# Nanobody replacements at the surface of a Streptomyces recombinase

The target is a recombinase family protein from Streptomyces, possibly a single domain of it.

Target sequence: MAEHSPQPSLPTAAQLGSPRALGVVRLSTVTGVTTSPDRQRAAILLCAERLRLTLIAEAADLGVSARQTSPFDRPSLSSWLQRPDAFDAVVWSHVDRAVRSVPHMSQLLDWGKKHTTTLIFAMPEGLVPHPRP

The binder is a 121-residue nanobody, numbered sequentially along its chain.

Starting sequence: QVQLQESGGGLVQAGGSLRLSCAASGRTSSIFLVGWFRQAPGTEREFVAAISTSSGSTYYADSVKGRFTISIDKAKNTVYLQMNSLKPEDTAVYYCAATTLGASGEFEKYWGQGTQVTVSS

Predicted starting complex, target first:
Amino acid sequence: MAEHSPQPSLPTAAQLGSPRALGVVRLSTVTGVTTSPDRQRAAILLCAERLRLTLIAEAADLGVSARQTSPFDRPSLSSWLQRPDAFDAVVWSHVDRAVRSVPHMSQLLDWGKKHTTTLIFAMPEGLVPHPRP
Amino acid sequence: QVQLQESGGGLVQAGGSLRLSCAASGRTSSIFLVGWFRQAPGTEREFVAAISTSSGSTYYADSVKGRFTISIDKAKNTVYLQMNSLKPEDTAVYYCAATTLGASGEFEKYWGQGTQVTVSS
Repeated sequence: MAEHSPQPSLPTAAQLGSPRALGVVRLSTVTGVTTSPDRQRAAILLCAERLRLTLIAEAADLGVSARQTSPFDRPSLSSWLQRPDAFDAVVWSHVDRAVRSVPHMSQLLDWGKKHTTTLIFAMPEGLVPHPRP
Repeated sequence: QVQLQESGGGLVQAGGSLRLSCAASGRTSSIFLVGWFRQAPGTEREFVAAISTSSGSTYYADSVKGRFTISIDKAKNTVYLQMNSLKPEDTAVYYCAATTLGASGEFEKYWGQGTQVTVSS
């Protein structure tokens, strides 16, 4: 059964009364030598709940190496990063789900600063400021 | 859409047990995580426990590990929270929440109405 209308567009922060978060999942292989998608999703959802963010969508890049590709070259994530006004924060379960090199981390931090987008790593060491109050 | 109905709350003495139930109806096939949250007066809502509907993996807040057990009966579309060794600080309204992930990657979250748990000393 379909919802009331055609597939809904992404909500604004005003419609939700809270900052909008993009959850990001990445696996280097589909064979499961890394954290499974379910565990990444759970960490992201619980982090967003703790921080009072509304998790609006997921970008998933399965079979994609963080060592070999920058965040801006990953198919699903890169399409979202081209639309910075659609969300206020980006949440990964761990830093290594986002980047595995200093140059890629620098690119990501510069992008976040430019667009005033908060970058959040749900598991240890991933504290960054919220978007503007 | 998805509707959630909680039950099983009530008054219990410290050290006692309660079992909460959350029955889901509607478009339940898109649910990938069901969880329990609680809110005591004057506090922010806090996570208690969650279970993945696909893998059965469970997650617990540190404050309830070893005392609470979350489980699912998929045939009944019902998630349970078994609460043992209850303490006065467990007193709160307990809410069931279900999260769906759509084919286009959209998340939606559904909440029950809440059920009161009161633990007396």

The target site comprises a helical face (Asp38, Arg39, Arg41, Ala42, Leu45, Leu46, Glu49), loop residues Arg52, Leu55 and Ile56, and strand residues Ala57 and Glu58. Every structure and reported effect comes from computation, not measurement. Each step modifies the best design so far, called the incumbent, and is compared with it.

## CDR2 and CDR3 along the helix and strand

When S52L is introduced into the starting design, predicted binding holds steady. The binder's Ser52 only grazes target Asp38, whereas leucine packs against Asp38 and Ala42, with a shift in pose. The added contact brings no clear benefit, and the incumbent stays.

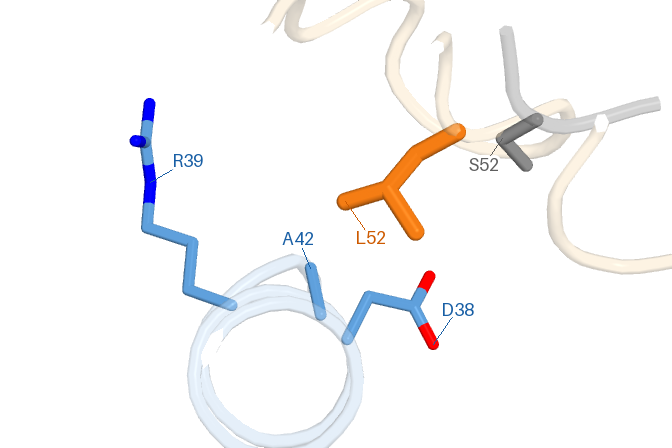
S52L beside target Asp38, Arg39 and Ala42, with the old side chain gray, the new one orange and target residues blue. Dashes in these pictures mark polar contacts in a single prediction; a bond that most other predictions lack is treated as absent in the text.

Swapping in S52W, F107Y and E108D together gives a weaker predicted binder, with no reliable placement on the target. In the incumbent, Phe107 rests against target Leu45 and the stretch from Leu55 to Glu58, while Ser52 and Glu108 make little or no contact. The loss cannot be assigned to any one replacement.

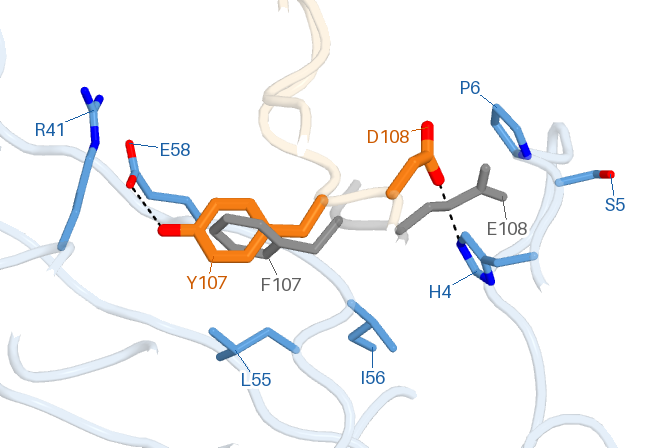
F107Y and E108D, with target residues including Arg41, Leu55, Ile56 and Glu58.

Against the target, the T99R variant is predicted to perform worse than the incumbent. Thr99 in CDR3 packs against target Leu45, and the arginine variant has no dependable binding mode. A long, charged side chain may be hard to accommodate against this leucine.

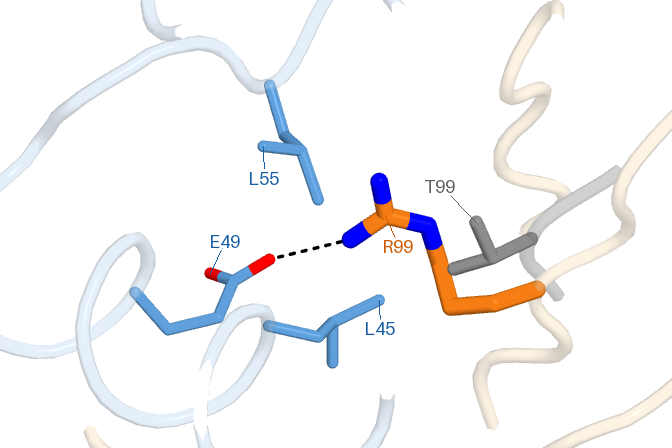
T99R near target Leu45, Glu49 and Leu55.

Versus the incumbent, K109A is expected to bind worse. Lys109 in CDR3 forms a salt bridge with target Glu49, which alanine cannot supply. The placement becomes uncertain, suggesting that the charge pair helps locate the binder.

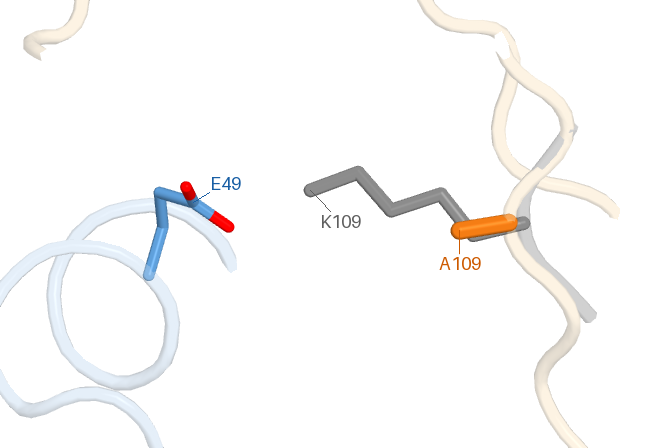
K109A laid onto the earlier design's pose, beside target Glu49.

## The loops around target Arg41 and Leu45

Against the target, F32G makes for a worse binder in the prediction. Phe32 in CDR1 lies against target Arg41 and Leu45, and the glycine variant finds no clear pose. Removing the whole side chain probably both sacrifices packing and loosens the loop.

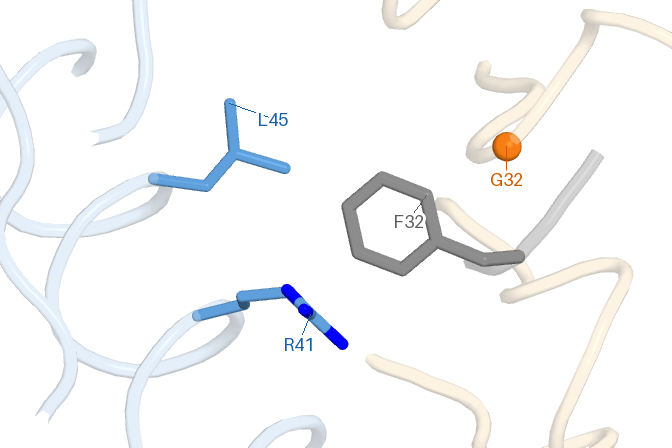
F32G beside target Arg41 and Leu45.

When L101M is introduced, predicted binding declines. Leu101 in CDR3 packs against target Arg41 and Glu58, whereas the methionine variant cannot be placed reliably. Both side chains are hydrophobic, so leucine's branched, less flexible shape may be what matters.

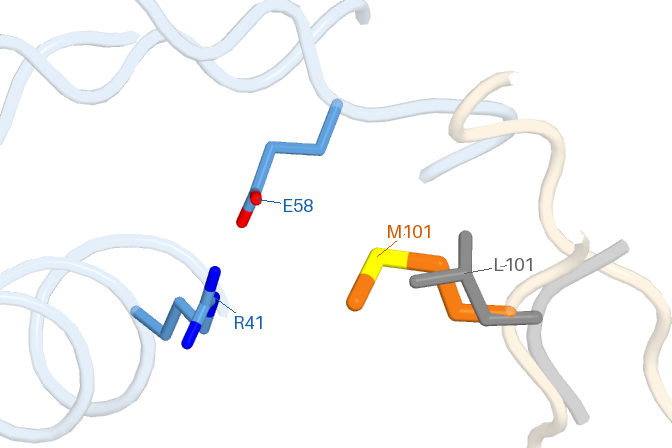
L101M beside target Arg41 and Glu58.

Swapping in E108Y leaves the binder with weaker predicted affinity and an unresolved pose. The binder's Glu108 has no persistent contact with the target, so the contacts do not explain this result.

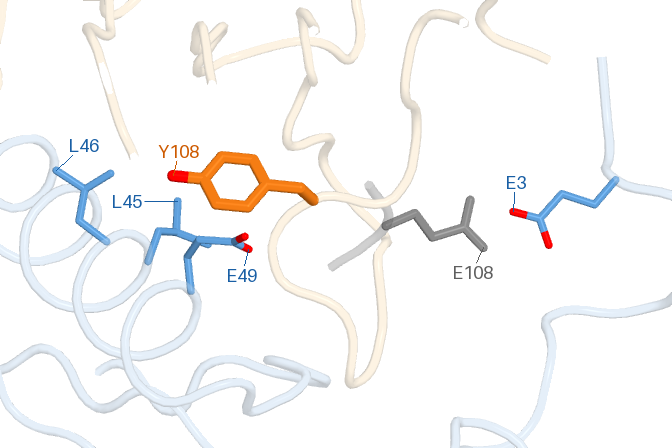
E108Y laid onto the earlier design's pose, with target Glu3, Leu45, Leu46 and Glu49.

## Along the helix from target Arg39 to Glu49

The Y59Q variant is predicted to perform worse than the incumbent. Tyr59 in CDR2 covers target Ala42, and with glutamine the complex is no longer well defined. A broad ring plausibly covers this small nonpolar residue better than a flexible amide does.

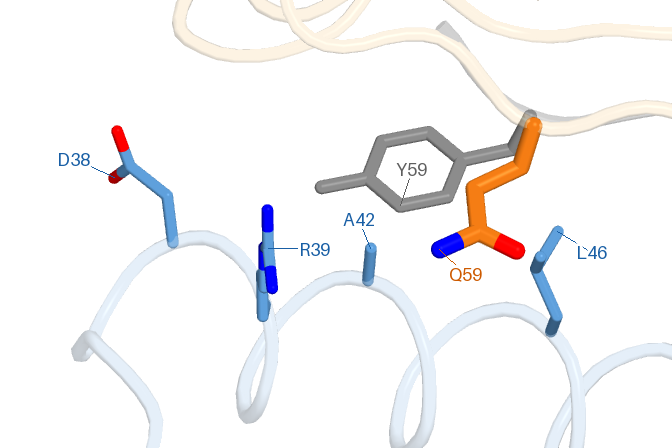
Y59Q laid onto the earlier design's pose, with target Asp38, Arg39, Ala42 and Leu46.

Versus the incumbent, K109L is also expected to bind worse. The lysine's salt bridge to target Glu49 is again removed, and again no reliable pose emerges. Since leucine restores bulk without restoring predicted binding, the positive charge appears to be the important feature.

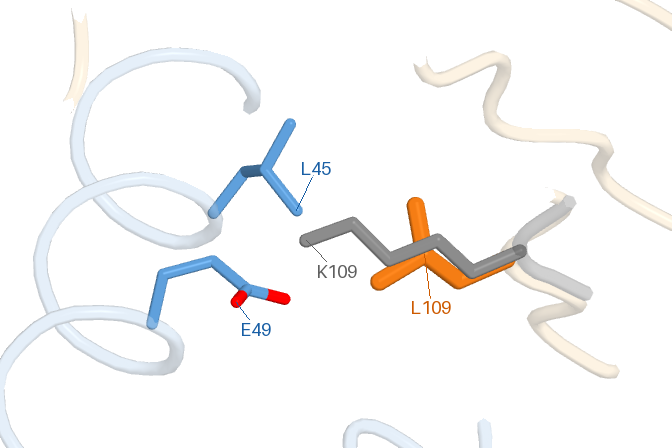
K109L near target Leu45 and Glu49.

Against the target, S57E makes for a better predicted binder. Ser57 in CDR2 has no lasting contact, but the longer, negatively charged glutamate forms a salt bridge with target Arg39. This new charge pair is the likely source of the gain, and the variant becomes the incumbent.

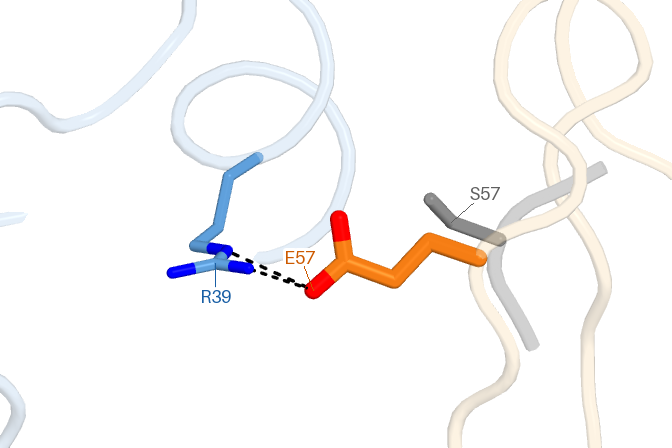
S57E beside target Arg39.

## The hydrophobic patch and its rim

When F32Y is introduced into this incumbent, predicted binding declines. Phe32 here contacts target Asp38, Arg41 and Leu45. Tyrosine keeps the first two and hydrogen-bonds to the Asp38 backbone, but loses Leu45. The pose shifts, and binder Glu57 gains packing against target Arg39. The hydroxyl may hold the ring in a position that suits the overall interface less well.

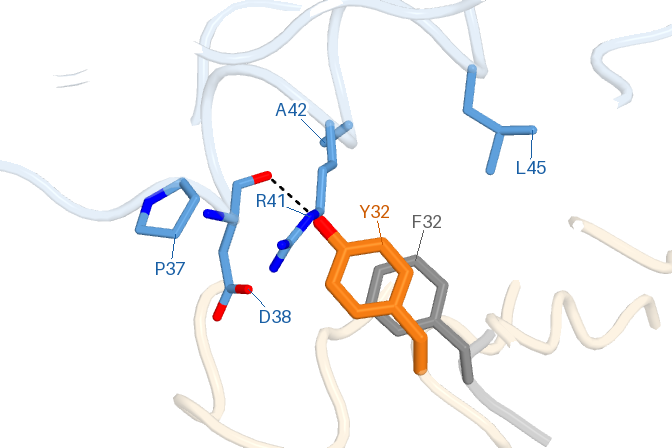
F32Y among target residues including Asp38, Arg41 and Leu45.

Swapping in F107L yields a weaker binder in the model. Leucine retains the phenylalanine's packing against target Leu55, Ile56 and Ala57 and its backbone hydrogen bond to Ile56, but loses Leu45 and Glu58. An aromatic ring seems necessary to span the distance from helix to strand.

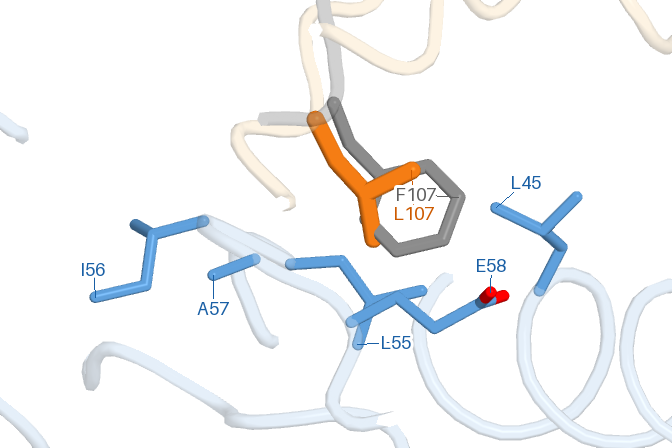
F107L with target Leu45, Leu55, Ile56, Ala57 and Glu58.

The T99N variant is predicted to perform better than the incumbent and is carried forward. Asparagine packs against target Leu45 just as threonine does, while the pose shifts and binder Leu33 moves from target Leu45 to Ala42. These contacts offer no clear cause for the gain, though the contrast with arginine suggests a preference for compact, uncharged residues.

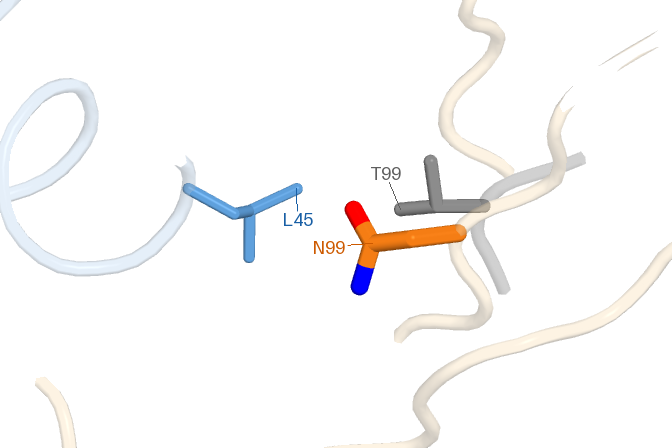
T99N beside target Leu45.

## CDR1 and CDR2 on the helical face

Versus the incumbent, S55D is expected to bind worse. Ser55 in CDR2 only brushes target Asp38, whereas aspartate forms a salt bridge with target Arg39 and the pose shifts. That arginine already has a partner in binder Glu57, and another negative charge near both Glu57 and target Asp38 may cost more than it returns.

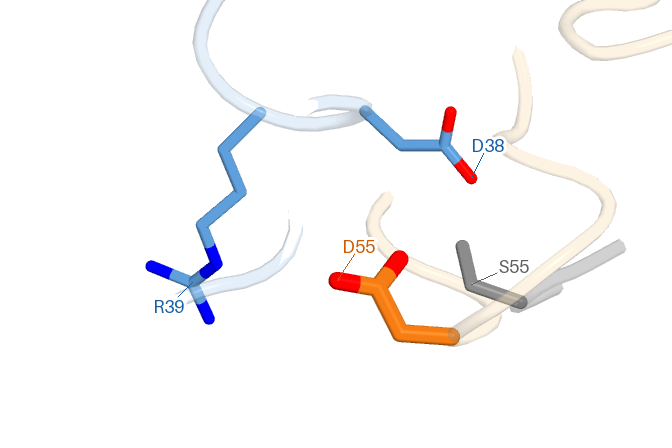
S55D beside target Asp38 and Arg39.

Against the target, F32V makes for a better predicted binder and becomes the incumbent. Valine keeps the phenylalanine's contact with target Arg41 but gives up Leu45. In the shifted pose, binder Leu33 moves from target Ala42 back to Leu45, and binder Phe107 picks up Arg41 and Leu45. Unlike glycine, valine preserves some packing, and unlike the aromatic residues, it may leave room for other binder side chains to settle against the helix.

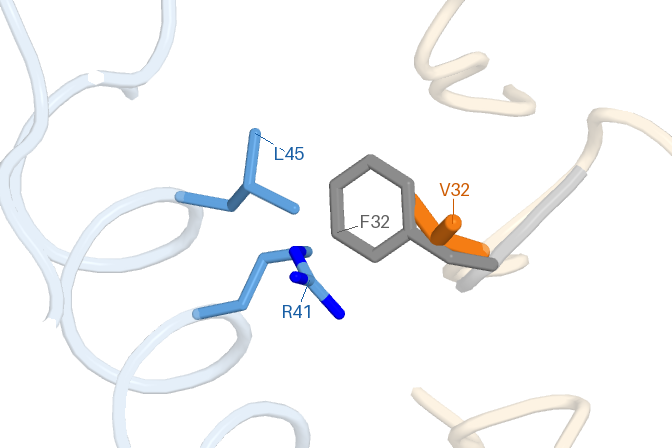
F32V with target Arg41 and Leu45, the old binder laid onto the new pose.

When L33P is introduced, predicted binding declines sharply. Leu33 in CDR1 packs against target Leu45 and Leu46, and the proline variant has no credible pose. Proline probably removes this hydrophobic contact while also distorting the backbone, since it restricts rotation and lacks an amide hydrogen.

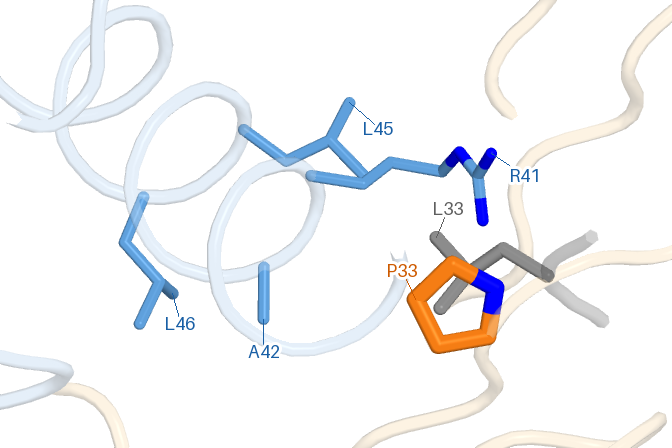
L33P with target Arg41, Ala42, Leu45 and Leu46.

## CDR2 and the strand edge

Swapping in S52L, T53W and F107Y together produces a stronger predicted binder, which becomes the incumbent. The pose shifts, and Leu52 packs against target Asp38, Arg39 and Ala42, where serine only skims Asp38. Trp53, like the threonine it replaces, makes no steady contact. Tyr107 loses target Arg41, keeps the ring's other contacts and adds a hydrogen bond to target Glu58. No single replacement can be credited: S52L alone has no clear effect in the starting design, and the other two are never tested alone.

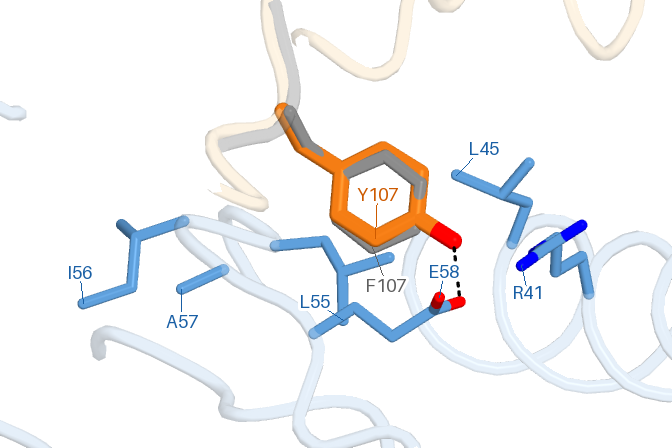
F107Y with target Arg41, Leu45, Leu55, Ile56, Ala57 and Glu58.

## The overall best design

This variant is the overall best, carrying F32V, S52L, T53W, S57E, T99N and F107Y. Its interface is modelled with confidence, and it is predicted to bind far better than the starting design.

Final sequence: QVQLQESGGGLVQAGGSLRLSCAASGRTSSIVLVGWFRQAPGTEREFVAAILWSSGETYYADSVKGRFTISIDKAKNTVYLQMNSLKPEDTAVYYCAANTLGASGEYEKYWGQGTQVTVSS

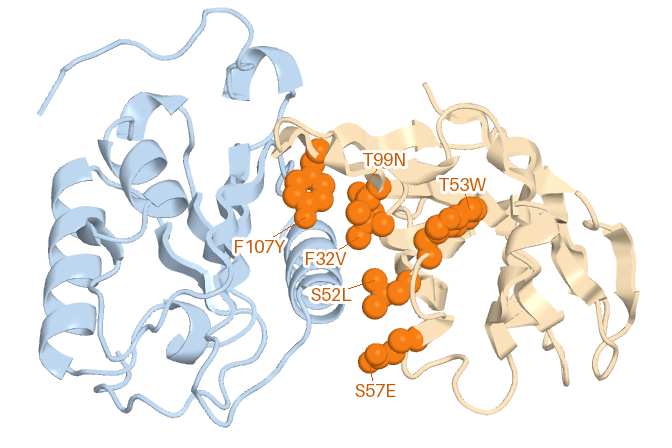
The final complex, with the target pale blue, the binder pale orange and side chains that differ from the start as orange spheres.

## What the target wants from a binder

The predictions favor hydrophobic coverage of the target helix, with binder Leu33 on Leu45 and Leu46, Tyr59 on Ala42 and Leu46, and framework Phe47 on Leu46. An aromatic residue at binder position 107 links the helix to the strand, and Leu101 packs against target Arg41 and Glu58. Backbone hydrogen bonds from binder positions 105 and 107 to target Glu58 and Ile56, respectively, secure the strand edge. Compact side chains do best at binder positions 32 (valine) and 99 (asparagine), and leucine fits at 52.

Around this core, the predictions favor complementary charges: binder Glu57 against target Arg39, and binder Lys109 against target Glu49. Framework Glu44 also pairs with target Arg52, and binder Ser54 hydrogen-bonds to target Asp38, although neither position is varied.

On the binder, the predictions disfavor glycine or tyrosine at 32, proline at 33, aspartate at 55, glutamine at 59, arginine at 99, methionine at 101, leucine at 107, tyrosine at 108 and loss of the charge at 109. A new hydrogen bond or salt bridge does not by itself ensure a predicted gain, and appears to help only when the rest of the interface can accommodate it.